# Side-chain replacements in a minibinder for a Knr4/Smi1-like protein

The target is a Knr4/Smi1-like domain-containing protein from Planotetraspora.

Target sequence: MDVDSVIKQLHDVVRVLLTDFEIRYGYPPDTNALVPADGDEELRALSQQLGAPLPADISAFFGAVEEASLPDLWNGYFIGPPSWIAELHRSREPRFIRHGTTTHEVMIIASCGGGVLYAVPLPDGRPILALPNSAIQNGVYDADVAGFGPVAANLDEFMRTLITAALAEDSIDPFDPYQHHLGDPKVATPLVSDGDRPRN

Starting binder sequence: GKDYFKNEEEYEKEMKILEELEEVLEELAKKYPDFYVNFEGLRRMLERIKRIKNAERFRKRVKKFKFEFEQLIKEIKKNEKKKKR

Here is the predicted structure of the unmutated complex.
């Protein structure tokens, strides 16, 4: 994973997202930012909690970016920080997914507005799994739900797919488990109408 | 035009409906604690929708919210059937 390239492109996402935001939506944006990592203390703590090294691409990304907080990207996308990942893994779950007869340990790495979680199976850290709304009982997510499944082969593909979709002219959340329903319009309608009205 | 609320009263009426939905979500989260994380996600979605002043974007986001809420209710009912068996 070329982390510097991903970070540069995520900065482009923030820039494009914020361009004329208030004109397009009618309200000021929230804080959308990449928080640079400040040392490795949180990553070491997360690895110690797991009792194992972090997956290599997880360590590489969060070693450079503590958090990507994008509350205004579609319904909001929140990636990290490692302290939040550790808290969910420790106390709030899910810590495991159950799909049919199979149970797997996972680590939640991101969330979006509406309650979809994104996880990696441990120890490999791949693929990236979407966890749409479902029951969580005693730390176990019930994966027998529509829309559950792999959405990217690894973190690099996850980030580049997100970035590509965020920068596209028709900007739609590429991982939305309900993608047959409308997202935000790709071409923003101005708050003030242009001078040309269609005949129809 | 078509993309904007007609007046402040229309906007405030829609806000009242969303505020009532927020209360319903809070009550459902208490009733179905296995789905607490999911209801918190929907509540955050409503908080963002309430900020939208562009009527077209507002209505599209409300439509998406209602669909996701309905899907969550279906999963809750499915889970309730599993528990009763």
């Amino acid at each position: 994973m070329d982390v510097d390239s991903v970070i540069k492109q995520l900065h482009d996402v923030v820039r494009v997202l914020l361009t004329d935001f208030e004109i397009r939506y009618g309200y000021p944006p929230d804080t959308n930012a990449l928080v640079p990592a400040d040392g490795d203390e949180e990553l070491r703590a997360l690895s110690q909690q797991l009792g194992a090294p972090l997956p290599a691409d997880i360590s590489a990304f969060f070693g450079a970016v503590e958090e990507a907080s994008l509350p205004d990207l579609w319904n909001g996308y929140f990636i990290g920080p490692p302290s939040w990942i550790a808290e969910l893994h420790r106390s709030r779950e899910p810590r495991f997914i159950r799909h049919g007869t199979t149970t797997h340990e996972v680590m939640i790495i991101a969330s979006c507005g509406g309650g979809v979680l994104y996880a990696v199976p441990l120890p490999d850290g791949r693929p990236i799994l979407a966890l749409p709304n479902s029951a969580i009982q005693n730390g176990v997510y019930d994966a027998d739900v529509a829309g559950f499944g792999p959405v990217a082969a690894n973190l690099d593909e996850f980030m580049r797919t997100l970035i590509t979709a965020a920068l596209a002219e028709d900007s739609i959340d590429p991982f939305d488990p309900y993608q047959h329903h409308l997202g935000d319009p790709k071409v923003a309608t101005p708050l003030v109408s242009d001078g040309d009205r269609p005949r129809n | 035009g078509k993309d904007y609320f007609k007046n402040e009263e229309e906007y405030e009426k829609e806000m009242k409906i969303l505020e009532e939905l927020e209360e319903v979500l809070e009550e459902l989260a208490k009733k179905y604690p296995d789905f607490y994380v999911n209801f918190e996600g929907l509540r955050r979605m409503l908080e963002r929708i309430k900020r939208i002043k562009n009527a077209e974007r507002f209505r599209k986001r409300v439509k998406k919210f209602k669909f996701e809420f309905e899907q969550l209710i279906k999963e809750i009912k499915k889970n309730e059937k599993k528990k009763k068996r």

All structures and binding effects described here are computed rather than measured, and may be mistaken.

## Arg51 to Ala

The first variant replaces Arg51 in the binder's second helix, which lies against target Tyr27, hydrogen-bonds to the Pro28 backbone and forms a salt bridge with Asp30. Predicted binding is essentially unchanged, so the starting design remains the parent sequence, the best so far and the basis for the next replacement. Alanine loses these contacts and the binder repositions, suggesting that they contribute little overall.

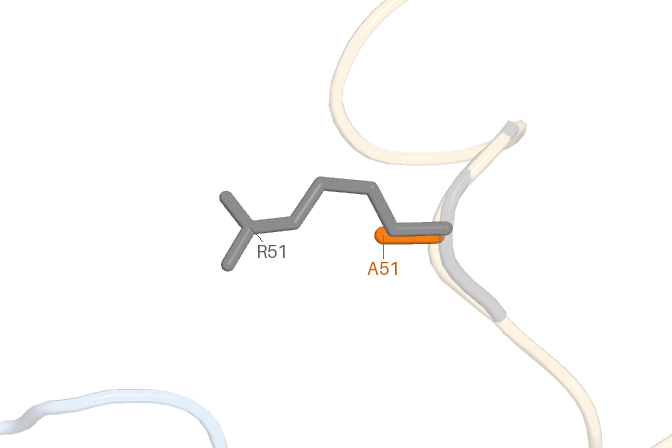
Arg51 to Ala, with the old binder overlaid on the new pose, the old side chain gray and the new orange; target residues, blue in close-ups, are too distant to appear. Each close-up shows one of several predicted models, with close polar atoms joined by dashes; the text counts only contacts that most of the models share.

## Arg44 to Phe

Binder Arg44, also in the second helix, has no persistent contact with the target. With phenylalanine here, the variant is expected to be a stronger binder and becomes the parent sequence. The ring rests against target Phe78 and Gly113, while binder Arg48 gains salt bridges to target Asp30 and Asp72. Burying nonpolar surface probably outweighs the hydrogen bonds lost at target Tyr25.

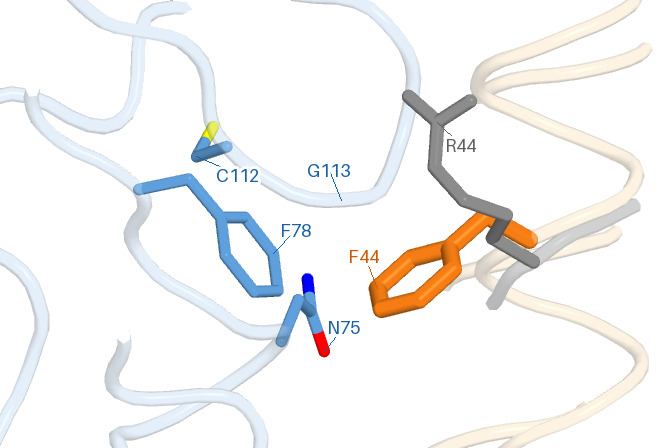
Arg44 to Phe, with target Asn75, Phe78, Cys112 and Gly113.

## Asp34 to Thr

In the loop before the second helix, binder Asp34 touches target Gln137 and shares a backbone hydrogen bond with Ile136. The threonine variant ranks about level with the parent sequence and is not retained. Both contacts survive a change in pose, so the negative charge appears dispensable.

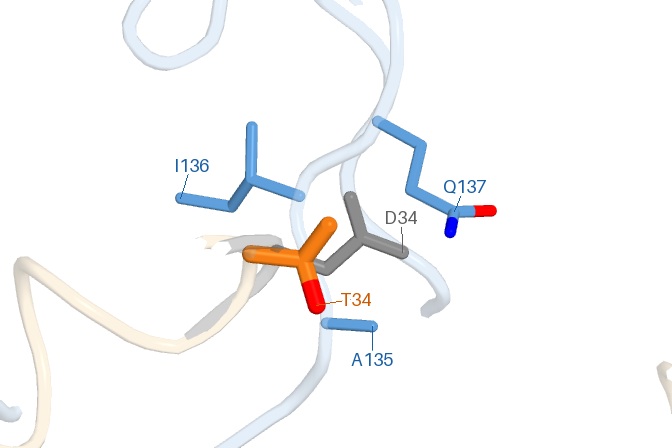
Asp34 to Thr, with target Ala135, Ile136 and Gln137.

## Asp34 to Glu

The same aspartate, beside target Ile136 and Gln137, is next lengthened by one methylene group. This replacement is predicted to boost binding and joins Phe44 in the parent sequence. Glutamate keeps the existing contacts and also reaches target Ala135. Binder Val37 gains contact with target Leu117, but it does so with threonine too, making the extra reach a likelier explanation.

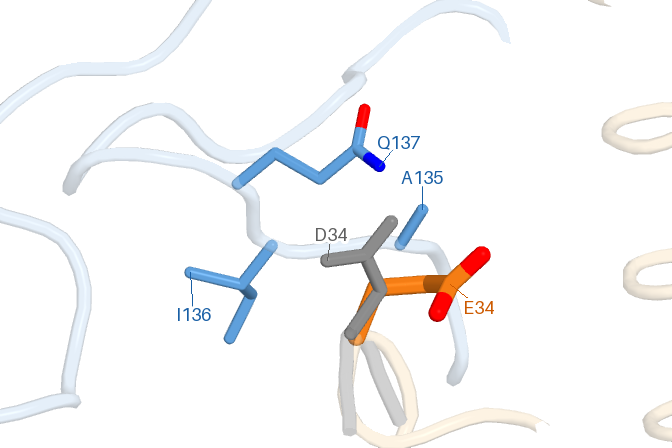
Asp34 to Glu, with target Ala135, Ile136 and Gln137.

## Glu68 to His

Glu68, in the binder's third helix, lies against target Tyr178 and near the similarly charged Asp176. Predicted binding is weaker with histidine, and glutamate stays. Histidine retains the Tyr178 contact and removes the charge pairing, but the binder moves, and its Phe44 and Asn54 lose target Gly113 and Tyr25, respectively. Relieving an apparent repulsion need not help.

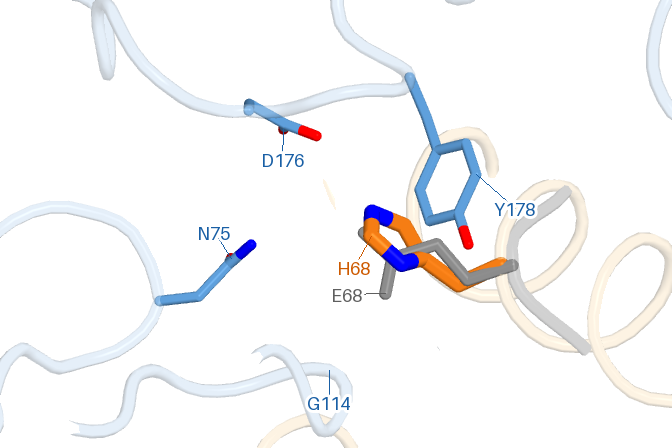
Glu68 to His, with target Asn75, Gly114, Asp176 and Tyr178.

## Lys66 to Arg

Arginine preserves the charge of binder Lys66, a third-helix residue with no regular target partner. The predicted effect is negative, and the variant is dropped. A salt bridge forms with target Asp196, but the pose changes and binder Arg57 loses its hydrogen bond to target Tyr25. The new ion pair may not repay that rearrangement.

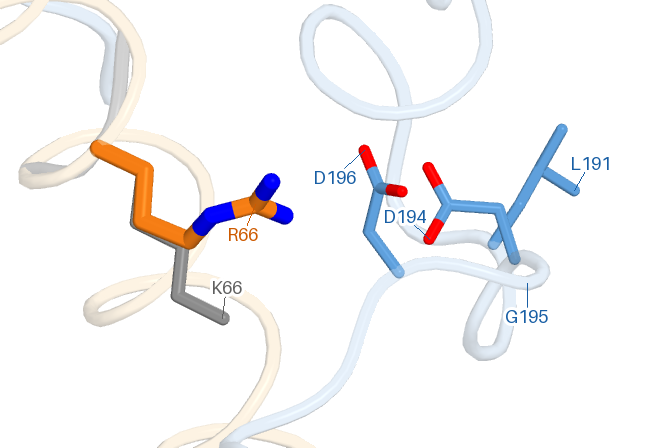
Lys66 to Arg, with target Leu191, Asp194, Gly195 and Asp196.

## Phe67 to Leu

The ring of binder Phe67, in the third helix, meets target Tyr178. The leucine variant ranks lower, leaving the parent sequence intact. In the altered pose, leucine touches target His180 instead, suggesting that a broad aromatic face suits Tyr178 better than a smaller, branched side chain.

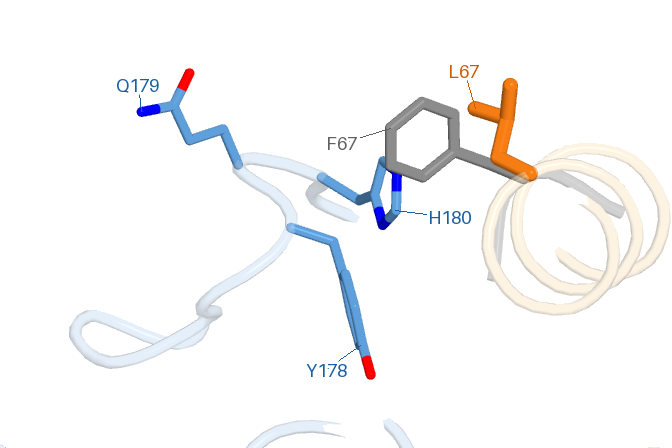
Phe67 to Leu, with target Tyr178, Gln179 and His180.

## Glu70 to Asp

This variant shortens binder Glu70, which sits in the third helix without consistently reaching the target. It is expected to be a weaker binder and is discarded. Aspartate makes no lasting contact either, while binder Phe44 separates from target Pro71 as the pose adjusts. Aspartate's lower helix propensity could be responsible.

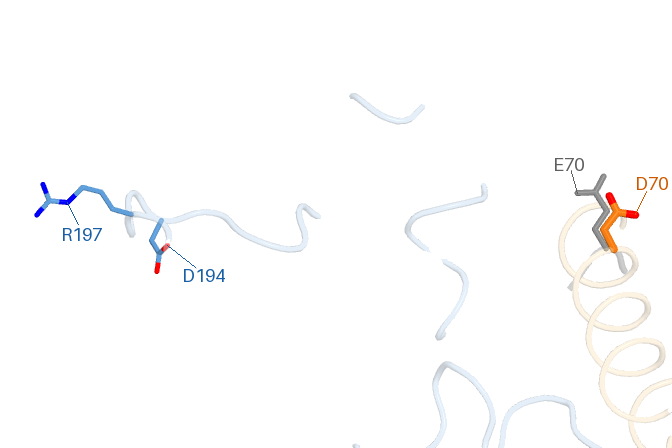
Glu70 to Asp, with target Asp194 and Arg197.

## Leu28 to Glu

Leu28 belongs to the binder's first helix and has no stable target contact. Glutamate here is predicted to diminish binding, so leucine is kept. The new side chain finds no partner, and binder Asn54 and Lys78 lose hydrogen bonds to the target. Leucine may support the binder's own fold, although the contacts cannot establish this.

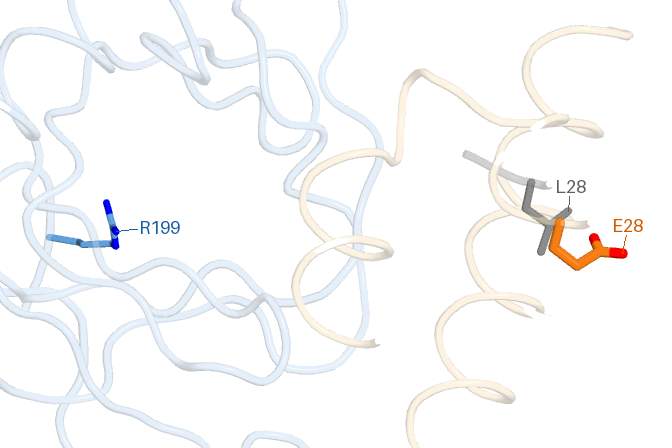
Leu28 to Glu, with target Arg199.

## Phe35 to Lys

Binder Phe35, in the loop preceding the second helix, covers target Ser134 and Ala135. With lysine, predicted binding is much weaker, and the replacement is rejected. The complex can no longer be modelled reliably, so new contacts cannot be assigned. A flexible, charged chain is presumably a poor substitute for a ring against these small residues.

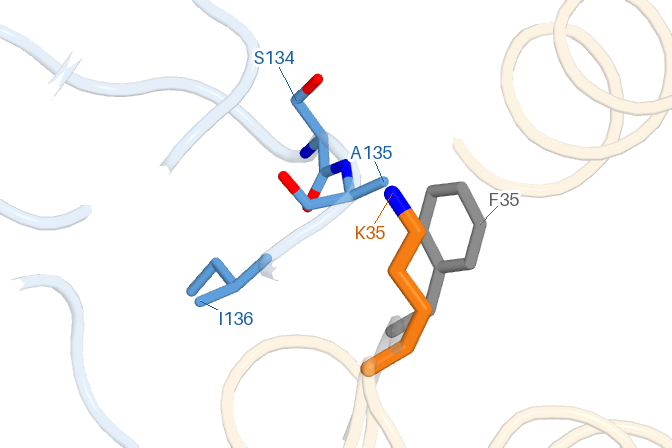
Phe35 to Lys, overlaid on the earlier design's pose, with target Ser134, Ala135 and Ile136.

## Lys63 to Leu

From the third helix, binder Lys63 only grazes target Leu182, Gly183 and Asp194. The leucine variant ranks lower and is set aside. Leucine merely brushes target His180, and the repositioned binder loses contact between its Val37 and target Ile136. Added hydrophobicity seems unhelpful without a surface to bury it against.

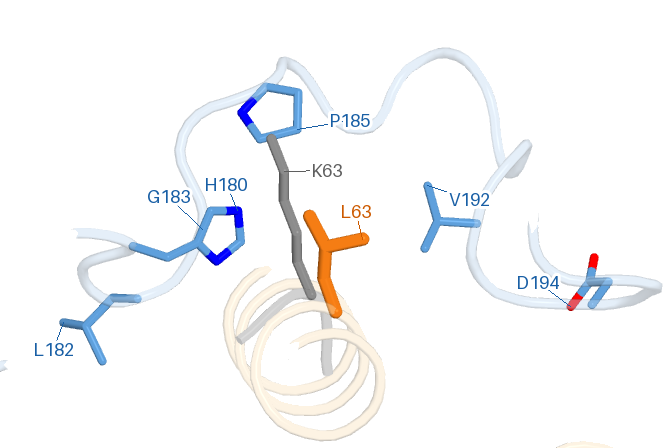
Lys63 to Leu, with nearby target residues including His180, Leu182, Gly183 and Asp194.

## Arg48 to Asn

Arg48, in the binder's second helix, forms salt bridges with target Asp30 and Asp72 and lies against Pro71. The asparagine variant is expected to be a far weaker binder, and arginine stays. No dependable binding arrangement emerges. Short and neutral, asparagine probably cannot span or compensate this acidic patch.

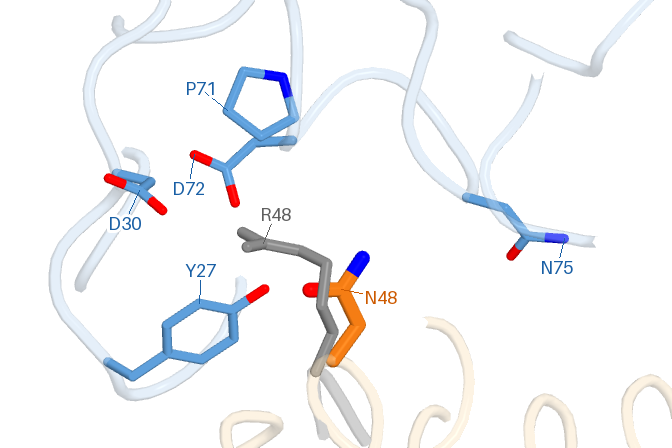
Arg48 to Asn, overlaid on the earlier design's pose, with target Tyr27, Asp30, Pro71, Asp72 and Asn75.

## Glu14 to Ile

Binder Glu14, in the first helix, makes no sustained contact with the target. Isoleucine has a negative predicted effect and is not carried forward. It too leaves the target unengaged, while the binder moves and its Asn54 parts from target Tyr25. The contacts offer no direct explanation.

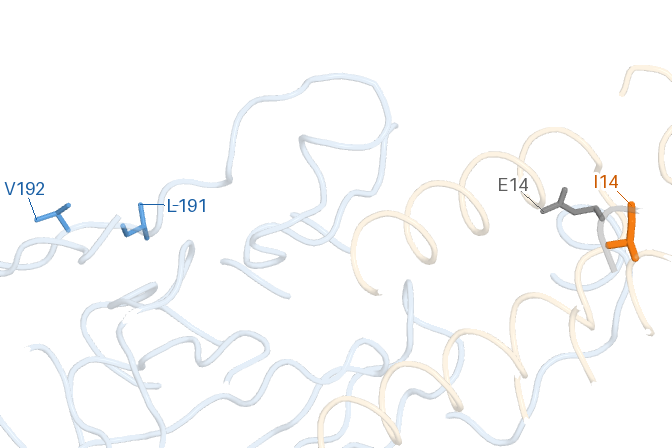
Glu14 to Ile, with target Leu191 and Val192.

## Asn38 to Gly

Glycine removes the side chain of binder Asn38, a second-helix residue hydrogen-bonded to target Asn133 and the Ser134 backbone. Predicted binding is stronger, and this variant becomes the parent sequence. Glycine only skims Asn133, but in the new pose binder Val37 reaches target Gly115 and binder Lys78 forms a salt bridge with target Asp144. Losing bulk may let the helix settle more favorably.

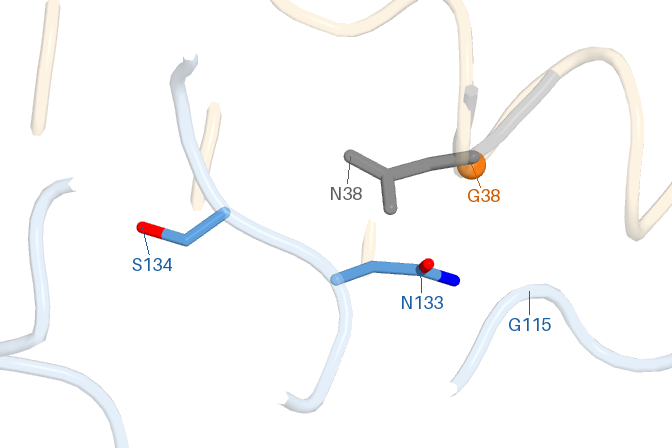
Asn38 to Gly, with target Gly115, Asn133 and Ser134.

## Glu68 to His, revisited

Histidine is now tested alongside Gly38, with binder Glu68 still beside target Tyr178 and Asp176. The variant ranks lower and is not adopted. The Tyr178 contact persists, but binder Arg48 loses its hydrogen bond to the backbone of target Pro71. The losses differ between the two backgrounds, leaving the preference for glutamate unexplained.

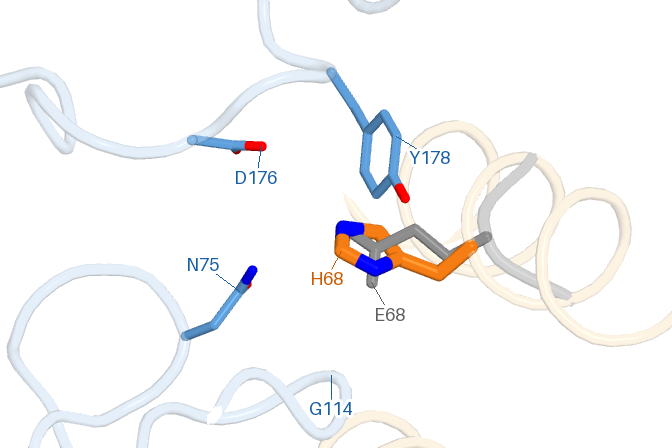
Glu68 to His in the Gly38 background, with target Asn75, Gly114, Asp176 and Tyr178.

## Lys64 to Asn

Binder Lys64 extends from the third helix to form a salt bridge with target Asp176. Asparagine is predicted to diminish binding, so the parent sequence stands. It hydrogen-bonds to target Asn75 instead, apparently an inadequate exchange. The lysine's charge may also offset the proximity of binder Glu68 to target Asp176.

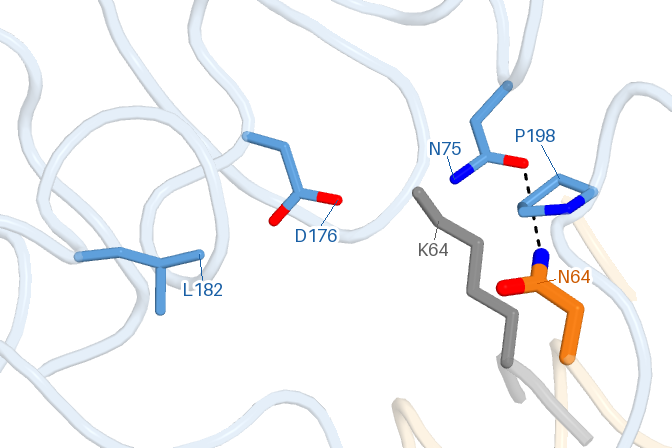
Lys64 to Asn, with target Asn75, Asp176, Leu182 and Pro198.

## Arg51 to Lys

Lysine retains the charge of binder Arg51, which still contacts target Tyr27, Pro28 and Asp30. The predicted effect is neutral, and arginine is kept. The binder moves, and lysine preserves only the Tyr27 contact. As with alanine, the polar interactions here appear expendable.

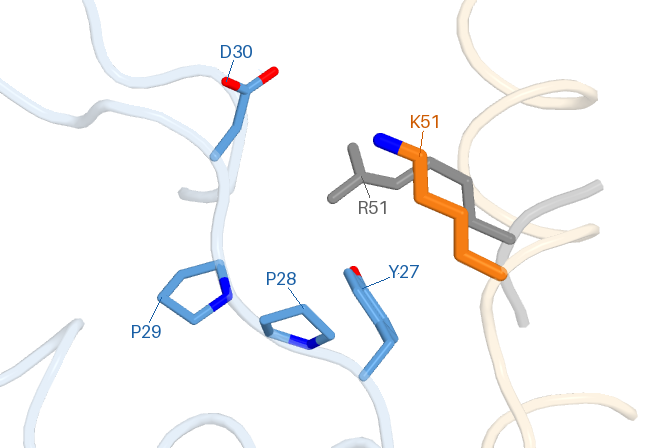
Arg51 to Lys, with target Tyr27, Pro28, Pro29 and Asp30.

## The resulting design

The best design combines Arg44 to Phe, Asp34 to Glu and Asn38 to Gly. It is expected to be a much stronger binder than the starting design, and its interface is modelled with confidence.

Final binder sequence: GKDYFKNEEEYEKEMKILEELEEVLEELAKKYPEFYVGFEGLRFMLERIKRIKNAERFRKRVKKFKFEFEQLIKEIKKNEKKKKR

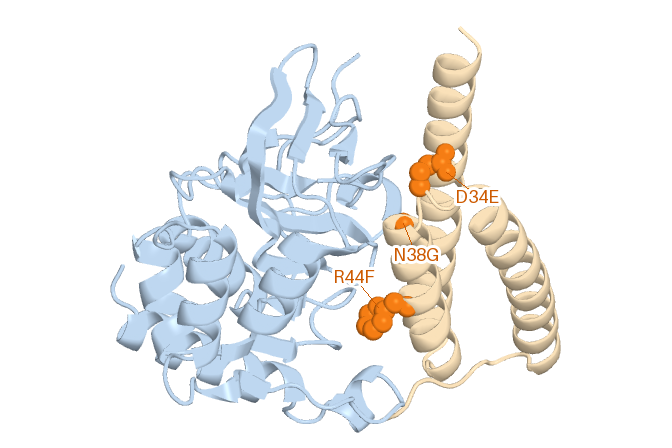
The final complex, with the target pale blue, the binder pale orange and side chains that differ from the start as orange spheres.

## What the target asks of a binder

The predictions depend most on binder Phe35, against target Ser134 and Ala135, and on binder Arg48, whose long, positive side chain bridges target Asp30 and Asp72. They also favor aromatic rings at binder position 44, against target Pro71, Asn75, Phe78 and Gly113, and at position 67, against target Tyr178. Position 34 does best with glutamate reaching target Ala135, position 38 with glycine near target Asn133, and position 64 with lysine paired to target Asp176. Position 51 tolerates both alanine and lysine.

Above all, the predictions argue against lysine at binder position 35 and asparagine at 48. They also disfavor histidine at 68 and the replacements tried at the peripheral positions 14, 28, 63, 66 and 70. A new salt bridge or a relieved repulsion is not enough in itself, and the models favor judging each replacement by how the whole binder sits on the target.